Biochemist: The target is a sulfurtransferase TusA family protein from Halobacteria: MSEHDPDVTVDSRGATCPGPLMDLIGTVKESEEGTVIDLLTGDSGSKNDVPDWLDEAGHEHLGTVQADDHWRISIRV

The starting nanobody (VHH) is: EVQLLESGGGEVQPGGSLRLSCAASGFTVSGAHMSWYRQAPGKQREWVSVIIEGDFPIYAESVKGRFTISRDNAKNTLYLQMSSLRAEDTAVYYCAKSDDVRSAWFAEYVEYWGQGTLVTVKP

Structural biologist: Every structure and shift in binding here is a computational prediction, not an observation.

Biochemist: Numbering sequentially along each chain, what does p.Arg102His in the binder's CDR3 do?

Structural biologist: By the model, the variant is about as likely to bind as the start, so the change is not kept. Neither the long, positive arginine nor the compact histidine gives a reliable placement on the target, leaving no contacts to interpret.

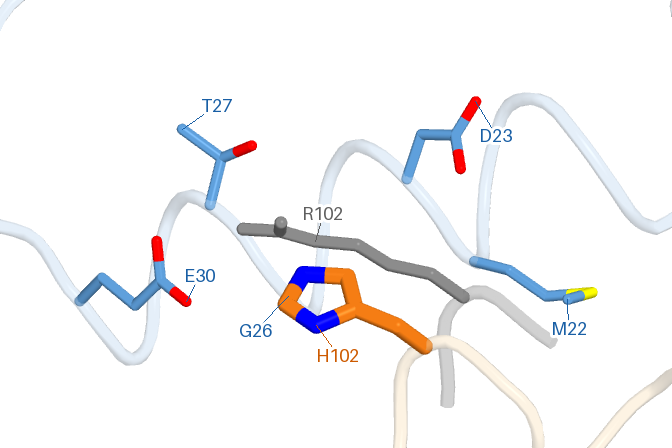
The p.Arg102His change, with the old side chain in gray, the new in orange, and target Met22, Asp23, Gly26, Thr27 and Glu30 in blue. In every panel, a dashed line is a polar contact in that particular model; some don't hold up in repeat predictions, and the text doesn't count them.

Biochemist: What about p.Trp105Arg, in the same loop?

Structural biologist: The model finds this variant more likely to bind, and it becomes the working design. The nanobody now takes up a defined position, yet its Arg105 makes no consistent contact with the target. Trading a bulky aromatic for a water-friendly charge may suit the loop, but that is an inference.

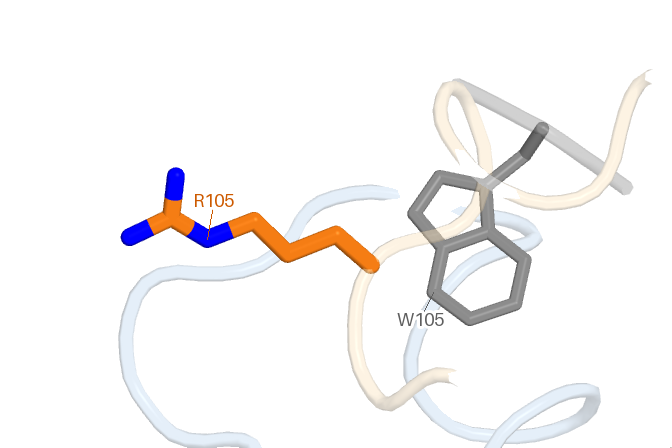
The p.Trp105Arg change, with the old binder overlaid on the new pose.

Biochemist: And p.Tyr109Glu, further along CDR3?

Structural biologist: Predicted binding is about as likely as before, so Tyr109 stays. The tyrosine lies against target Met22, whereas glutamate finds no lasting partner. Binder His33 also leaves Met22, and binder Asp100 loses its salt bridge to target Lys29. Binder Val101 settles against target Met22 and Ile25, which may offset those losses.

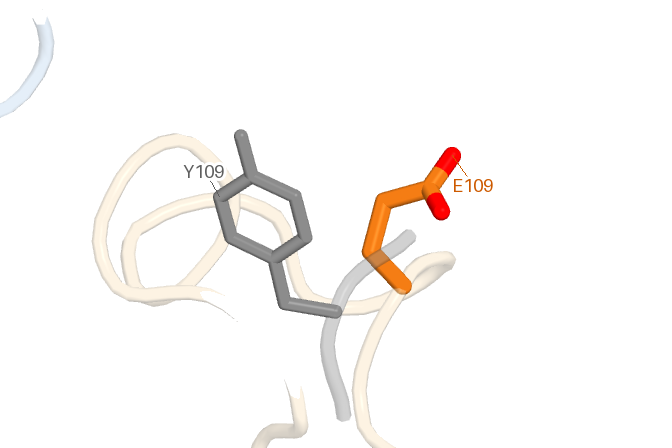
The p.Tyr109Glu change, with the old binder superposed on the new pose.

Biochemist: How does p.Gly54His in CDR2 fare?

Structural biologist: It leaves the modelled likelihood of binding essentially unchanged and is set aside. Histidine, like glycine, only grazes target Glu56, so the added ring finds little to hold. Elsewhere, binder Lys64 gains a salt bridge to target Asp49, while binder His33 loses its packing against target Met22.

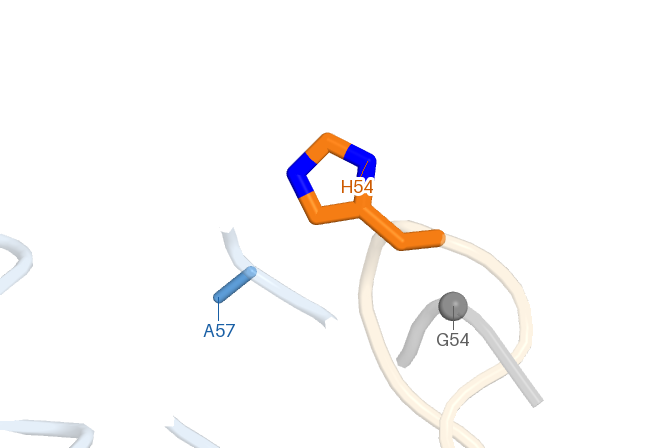
The p.Gly54His change beside target Ala57.

Biochemist: What happens with p.Tyr109Asp?

Structural biologist: The variant is neither more nor less likely to bind, by the model, and tyrosine again stays. Like glutamate, aspartate gives up the contact with target Met22, binder Val101 takes it up, and the bridge from binder Asp100 to target Lys29 disappears. The ring at 109 appears dispensable in this setting.

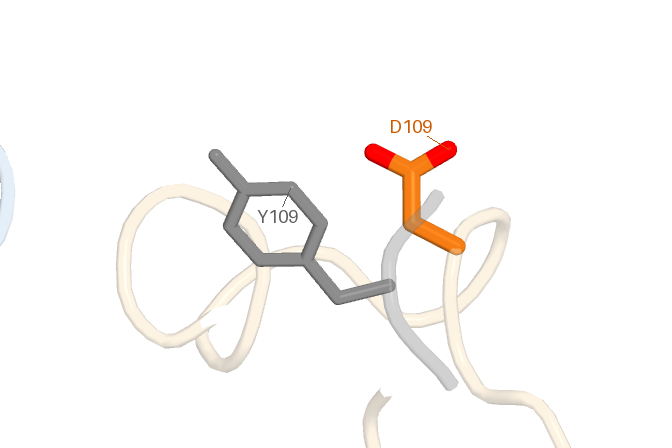
The p.Tyr109Asp change, with the old binder laid over the new pose.

Biochemist: Back at position 102, what does p.Arg102Tyr do?

Structural biologist: Binding becomes more likely in the model, and the change joins the working design. Arginine has no stable partner, but tyrosine rests against Met22, Ile25, Gly26 and Lys29 on a target helix. A flat ring plausibly suits that largely nonpolar patch better than a positive charge near lysine. Binder Ala104 also meets target Gly19, and binder Lys64 pairs with target Asp49, although binder Asp100 loses its bridge to Lys29.

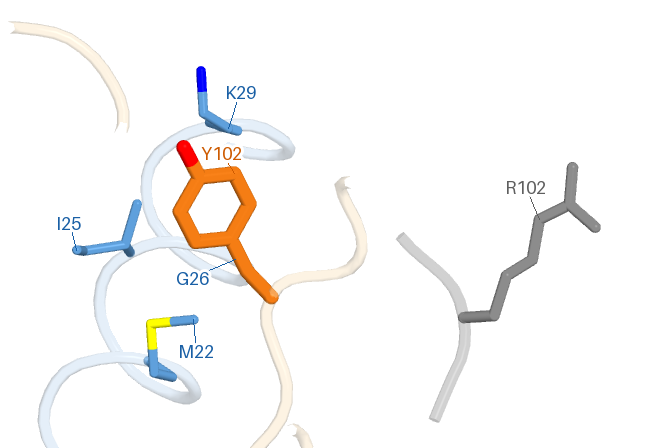
The p.Arg102Tyr change with target Met22, Ile25, Gly26 and Lys29, the old binder overlaid on the new pose.

Biochemist: And p.Gly54Leu in CDR2?

Structural biologist: This variant is more likely to bind, by the model, so Leu54 is carried forward. Where glycine only brushes target Glu56, leucine fits against both Glu56 and Ala57. Its branched side chain probably covers the alanine methyl and the glutamate's carbon stem. Histidine brings no gain in an earlier design, so added bulk alone may not be enough.

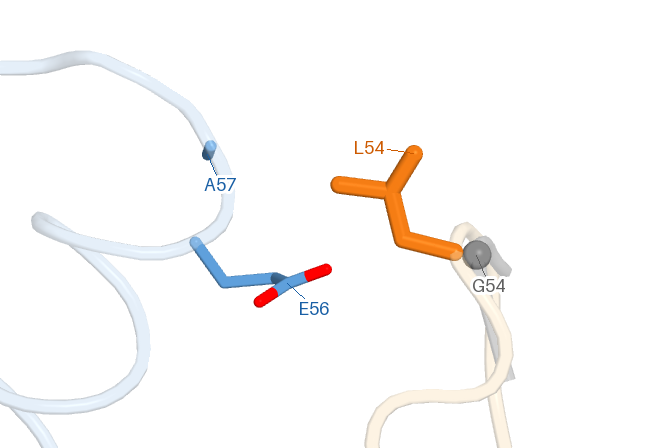
The p.Gly54Leu change beside target Glu56 and Ala57.

Biochemist: What comes of p.His33Ile in CDR1?

Structural biologist: The model makes it far less likely to bind, and His33 stays. Histidine lightly touches target Met22, while isoleucine skims target Lys29 as the nanobody shifts position. Binder Ile52 moves from target Met22 to Ile25, and binder Trp47 and Leu54 lose target Cys17 and Glu56, respectively. New contacts, from binder Glu53 to Lys29 and binder Ile58 to Met22, apparently do not compensate.

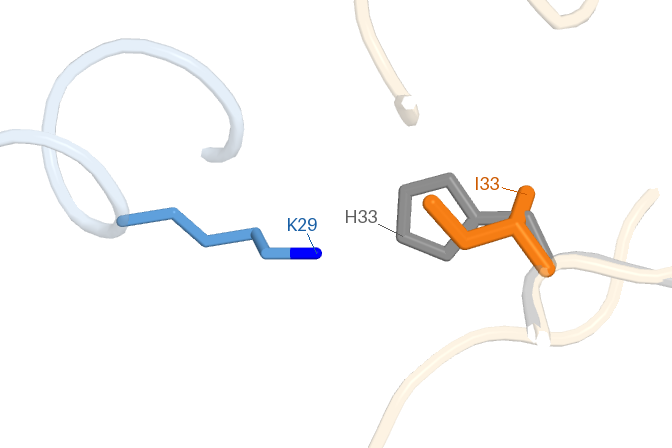
The p.His33Ile change near target Lys29, with the old binder superposed on the new pose.

Biochemist: How about p.Phe56Leu in CDR2?

Structural biologist: Predicted binding is much less likely, so phenylalanine is retained. Its ring spans target Asp52, Trp53 and Glu56, whereas leucine reaches only Trp53. Binder Leu54 also comes away from target Glu56 and Ala57, though binder Tyr102 picks up target Gly26. The broad ring seems both to cover this helix and to hold its neighbour in place.

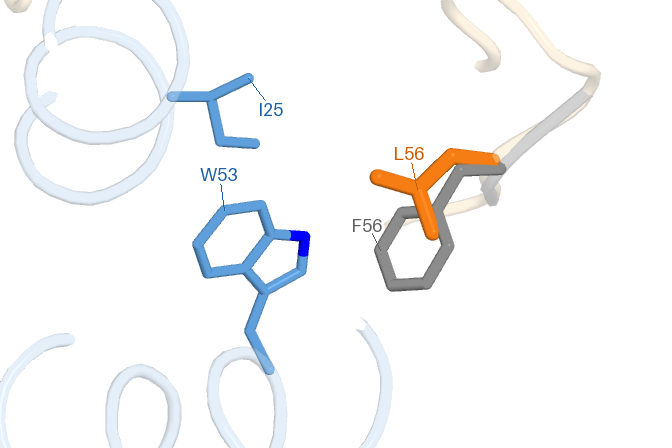
The p.Phe56Leu change with target Ile25 and Trp53, the old binder overlaid on the new pose.

Biochemist: What does p.Tyr102Trp do?

Structural biologist: By the model, the variant is about equally likely to bind, and the working design keeps tyrosine. Both rings lie against target Met22, Ile25 and Lys29. Tryptophan adds Gly26 without a clear benefit, suggesting that tyrosine already covers the useful surface.

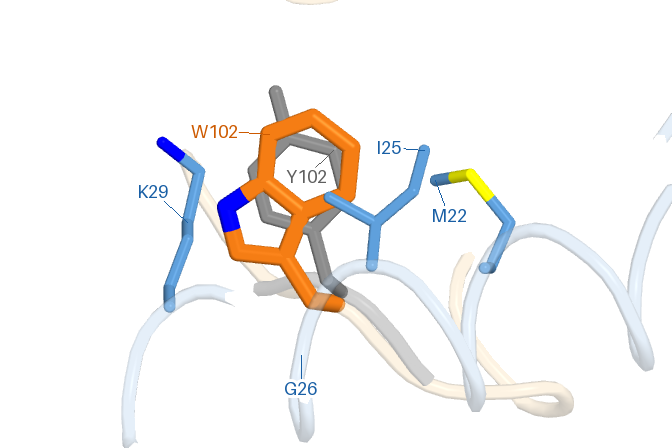
The p.Tyr102Trp change beside target Met22, Ile25, Gly26 and Lys29.

Biochemist: And next door in CDR3, p.Ser103Met?

Structural biologist: That variant is far less likely to bind in the model and is dropped. Serine sits at the edge of target Gly19, Met22 and Asp23. Methionine still only grazes Met22 and Asp23, while binder Ala104 loses its packing against Gly19. The longer side chain may disturb the loop's seating without offering anything in return.

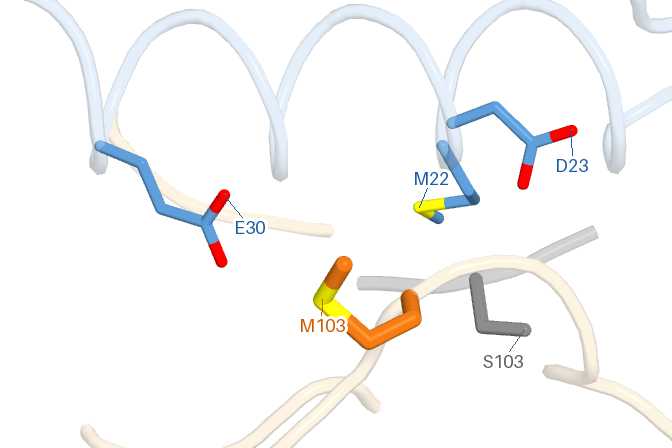
The p.Ser103Met change near target Met22, Asp23 and Glu30.

Biochemist: What is the result of p.Ile58Lys in CDR2?

Structural biologist: The modelled likelihood of binding falls sharply, so Ile58 remains. Isoleucine nestles against target Pro18 and Leu21, and with lysine the nanobody can no longer be placed reliably. A likely reason is the cost of pulling a charge out of water onto a nonpolar patch.

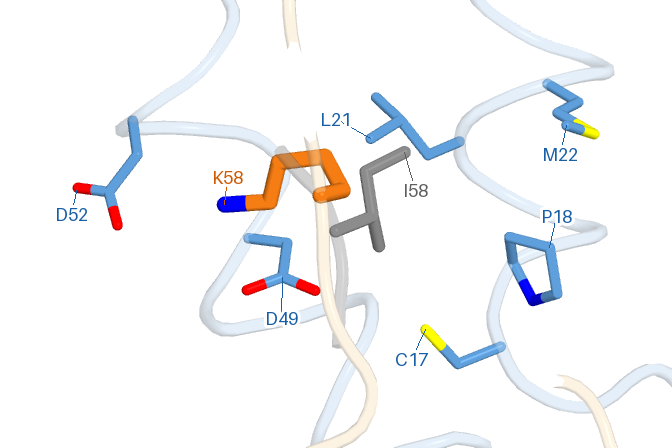
The p.Ile58Lys change with target Cys17, Pro18, Leu21, Met22, Asp49 and Asp52.

Biochemist: What about p.Gly31Asn and p.Ala32Lys in CDR1, together with p.Asp99Gly in CDR3?

Structural biologist: Together they make the variant more likely to bind, by the model, and all three enter the working design. None of these positions holds a steady contact with the target before or after, so contacts do not explain the gain. Loop shape or overall charge could matter, but no single change can take the credit.

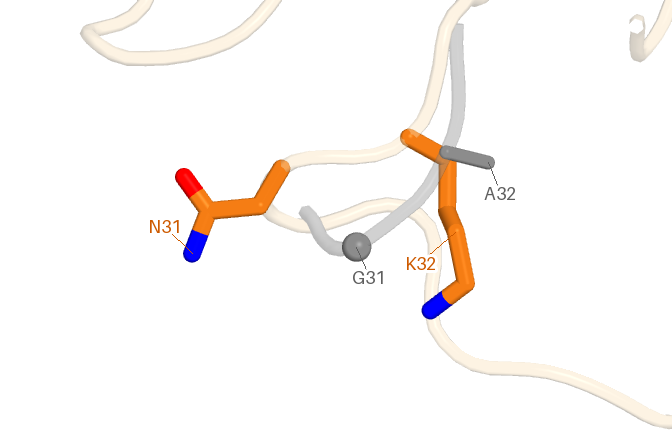
The p.Gly31Asn and p.Ala32Lys changes, with the old binder laid over the new pose.

Biochemist: How does p.Ser103Thr fare?

Structural biologist: The model sees binding as about equally likely, and serine stays. Both residues make only glancing contact with target Met22 and Asp23. Set beside the methionine result, this suggests that the position accepts a small polar side chain more readily than a long one.

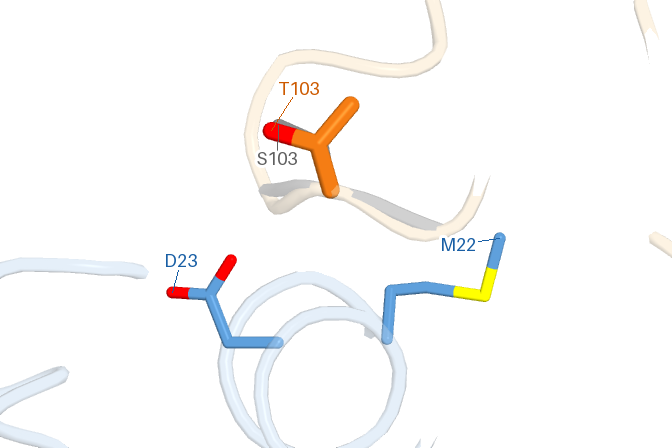
The p.Ser103Thr change beside target Met22 and Asp23.

Biochemist: What does p.His33Ile do in the present working design?

Structural biologist: Here the variant is predicted to be more likely to bind, and Ile33 is adopted. Histidine hardly reaches target Met22, but isoleucine sits against it, a natural pairing of nonpolar side chains. Only the changes at 31, 32 and 99 separate this from the earlier, much poorer isoleucine variant. As a group, they may let the loops accommodate it without displacing the nanobody.

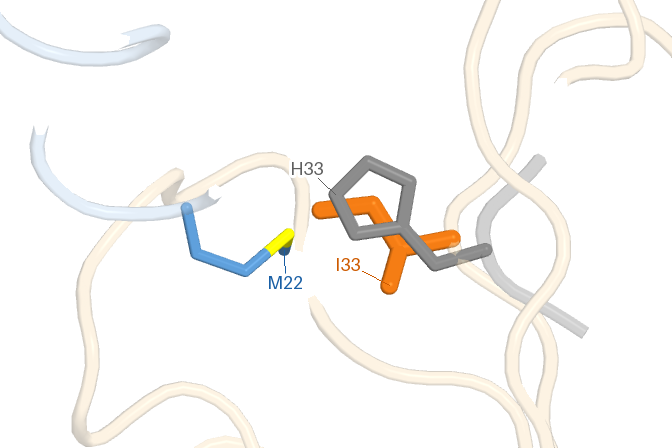
The p.His33Ile change beside target Met22.

Biochemist: And p.Ile33Trp at that same position?

Structural biologist: Binding is far less likely, by the model, so isoleucine is kept. Tryptophan still meets target Met22, and binder Tyr102 gains target Gly26. However, binder Val50 loses target Pro18, binder Phe56 loses target Glu56, and the salt bridge from binder Glu53 to target Lys29 breaks. The large ring probably pushes neighbouring parts of the interface apart.

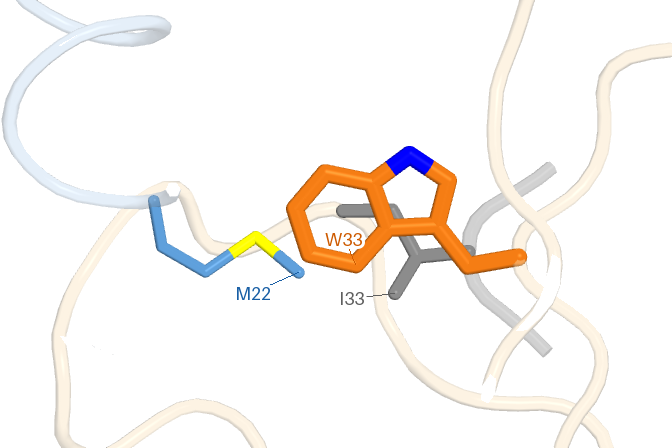
The p.Ile33Trp change beside target Met22.

Biochemist: What happens when p.Ile33Leu is combined with p.Ala104Tyr and p.Phe106Ile in CDR3?

Structural biologist: The model rates this variant less likely to bind, and none of the changes is kept. Binder Leu33 loses the steady contact with target Met22, and Ile106 only skims target Pro18 and Met22, which phenylalanine covers. Binder Tyr104 keeps alanine's contact with target Gly19 and its backbone hydrogen bond to Asp23, adding packing against that aspartate. Binder Phe56 also loses target Leu21. Reduced nonpolar packing may outweigh the addition, but the individual effects cannot be separated.

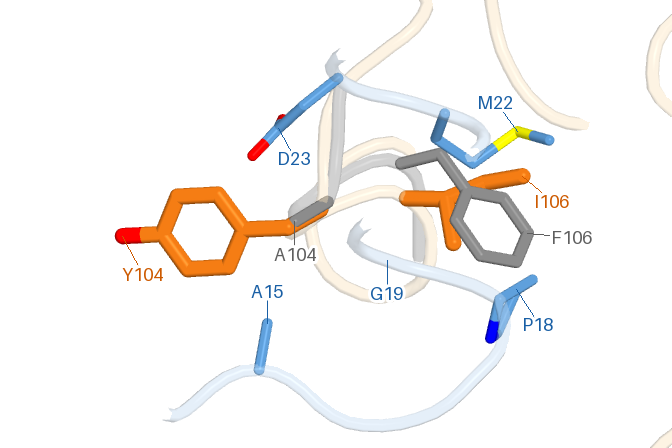
The p.Ala104Tyr and p.Phe106Ile changes with target Ala15, Pro18, Gly19, Met22 and Asp23.

Biochemist: And p.Ile52Tyr and p.Leu54Lys in CDR2, together with p.Tyr102Trp?

Structural biologist: This combination is much less likely to bind, by the model, and is not taken forward. In the working design, Ile52 meets target Met22, Leu54 meets target Glu56 and Ala57, and Tyr102 covers target Met22, Ile25 and Lys29. The variant has no dependable placement at all. Tryptophan alone at 102 is tolerated earlier, so suspicion falls on bulk at 52 or charge at 54, though neither is isolated.

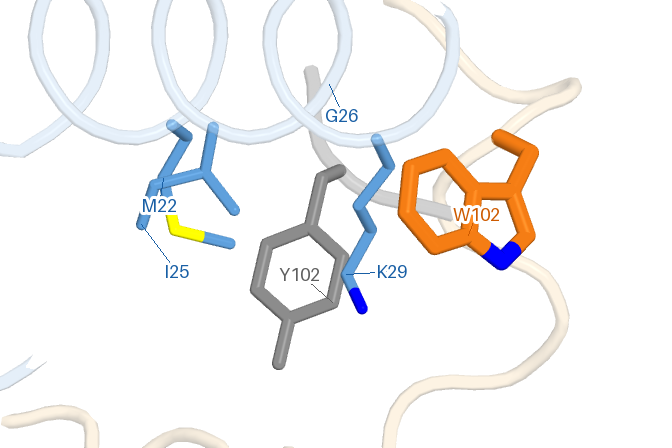
The p.Tyr102Trp change with target Met22, Ile25, Gly26 and Lys29, the variant overlaid on the earlier design's pose.

Biochemist: Which design comes out best overall?

Structural biologist: The one carrying p.Gly31Asn, p.Ala32Lys, p.His33Ile, p.Gly54Leu, p.Asp99Gly, p.Arg102Tyr and p.Trp105Arg. By the model, it is far more likely to bind than the start, and its interface is predicted with confidence.

Its sequence is: EVQLLESGGGEVQPGGSLRLSCAASGFTVSNKIMSWYRQAPGKQREWVSVIIELDFPIYAESVKGRFTISRDNAKNTLYLQMSSLRAEDTAVYYCAKSGDVYSARFAEYVEYWGQGTLVTVKP

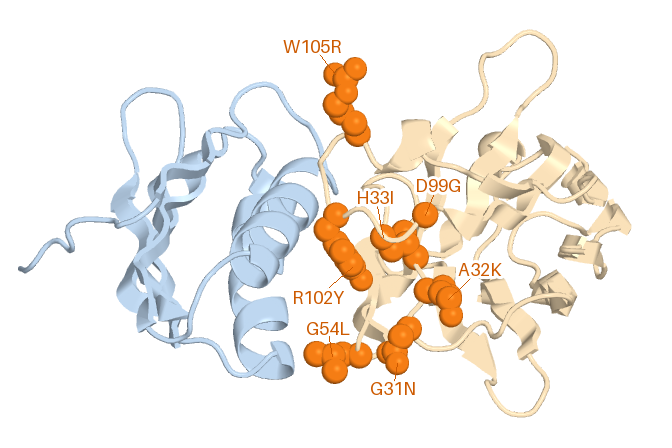
The whole final complex, with the target in pale blue, the binder in pale orange, and side chains that differ from the start as orange spheres.

Biochemist: So what does this target want from a binder?

Structural biologist: The predictions favor closely fitted nonpolar side chains around target Met22 and Pro18. Binder Ile33, Ile52, Tyr102 and Phe106 gather around Met22, while Trp47, Val50, Ile58 and again Phe106 cover Pro18. At binder position 102 they favor a large aromatic ring, tyrosine or tryptophan. At 33 they favor isoleucine, but only with the accompanying loop changes.

Along the target helix from Asp52 to Ala57, they favor the binder's broad Phe56 ring and the aliphatic Leu54. Polar contacts complete the modelled interface: binder Glu53 and Lys64 form salt bridges with target Lys29 and Asp49, respectively, and binder Ala104 makes a backbone hydrogen bond to target Asp23, though no variant isolates their worth.

In the binder, the predictions argue against a positive charge at 58, shrinking 56 to leucine, or crowding 33 with tryptophan, and they favor keeping 103 as small as serine or threonine.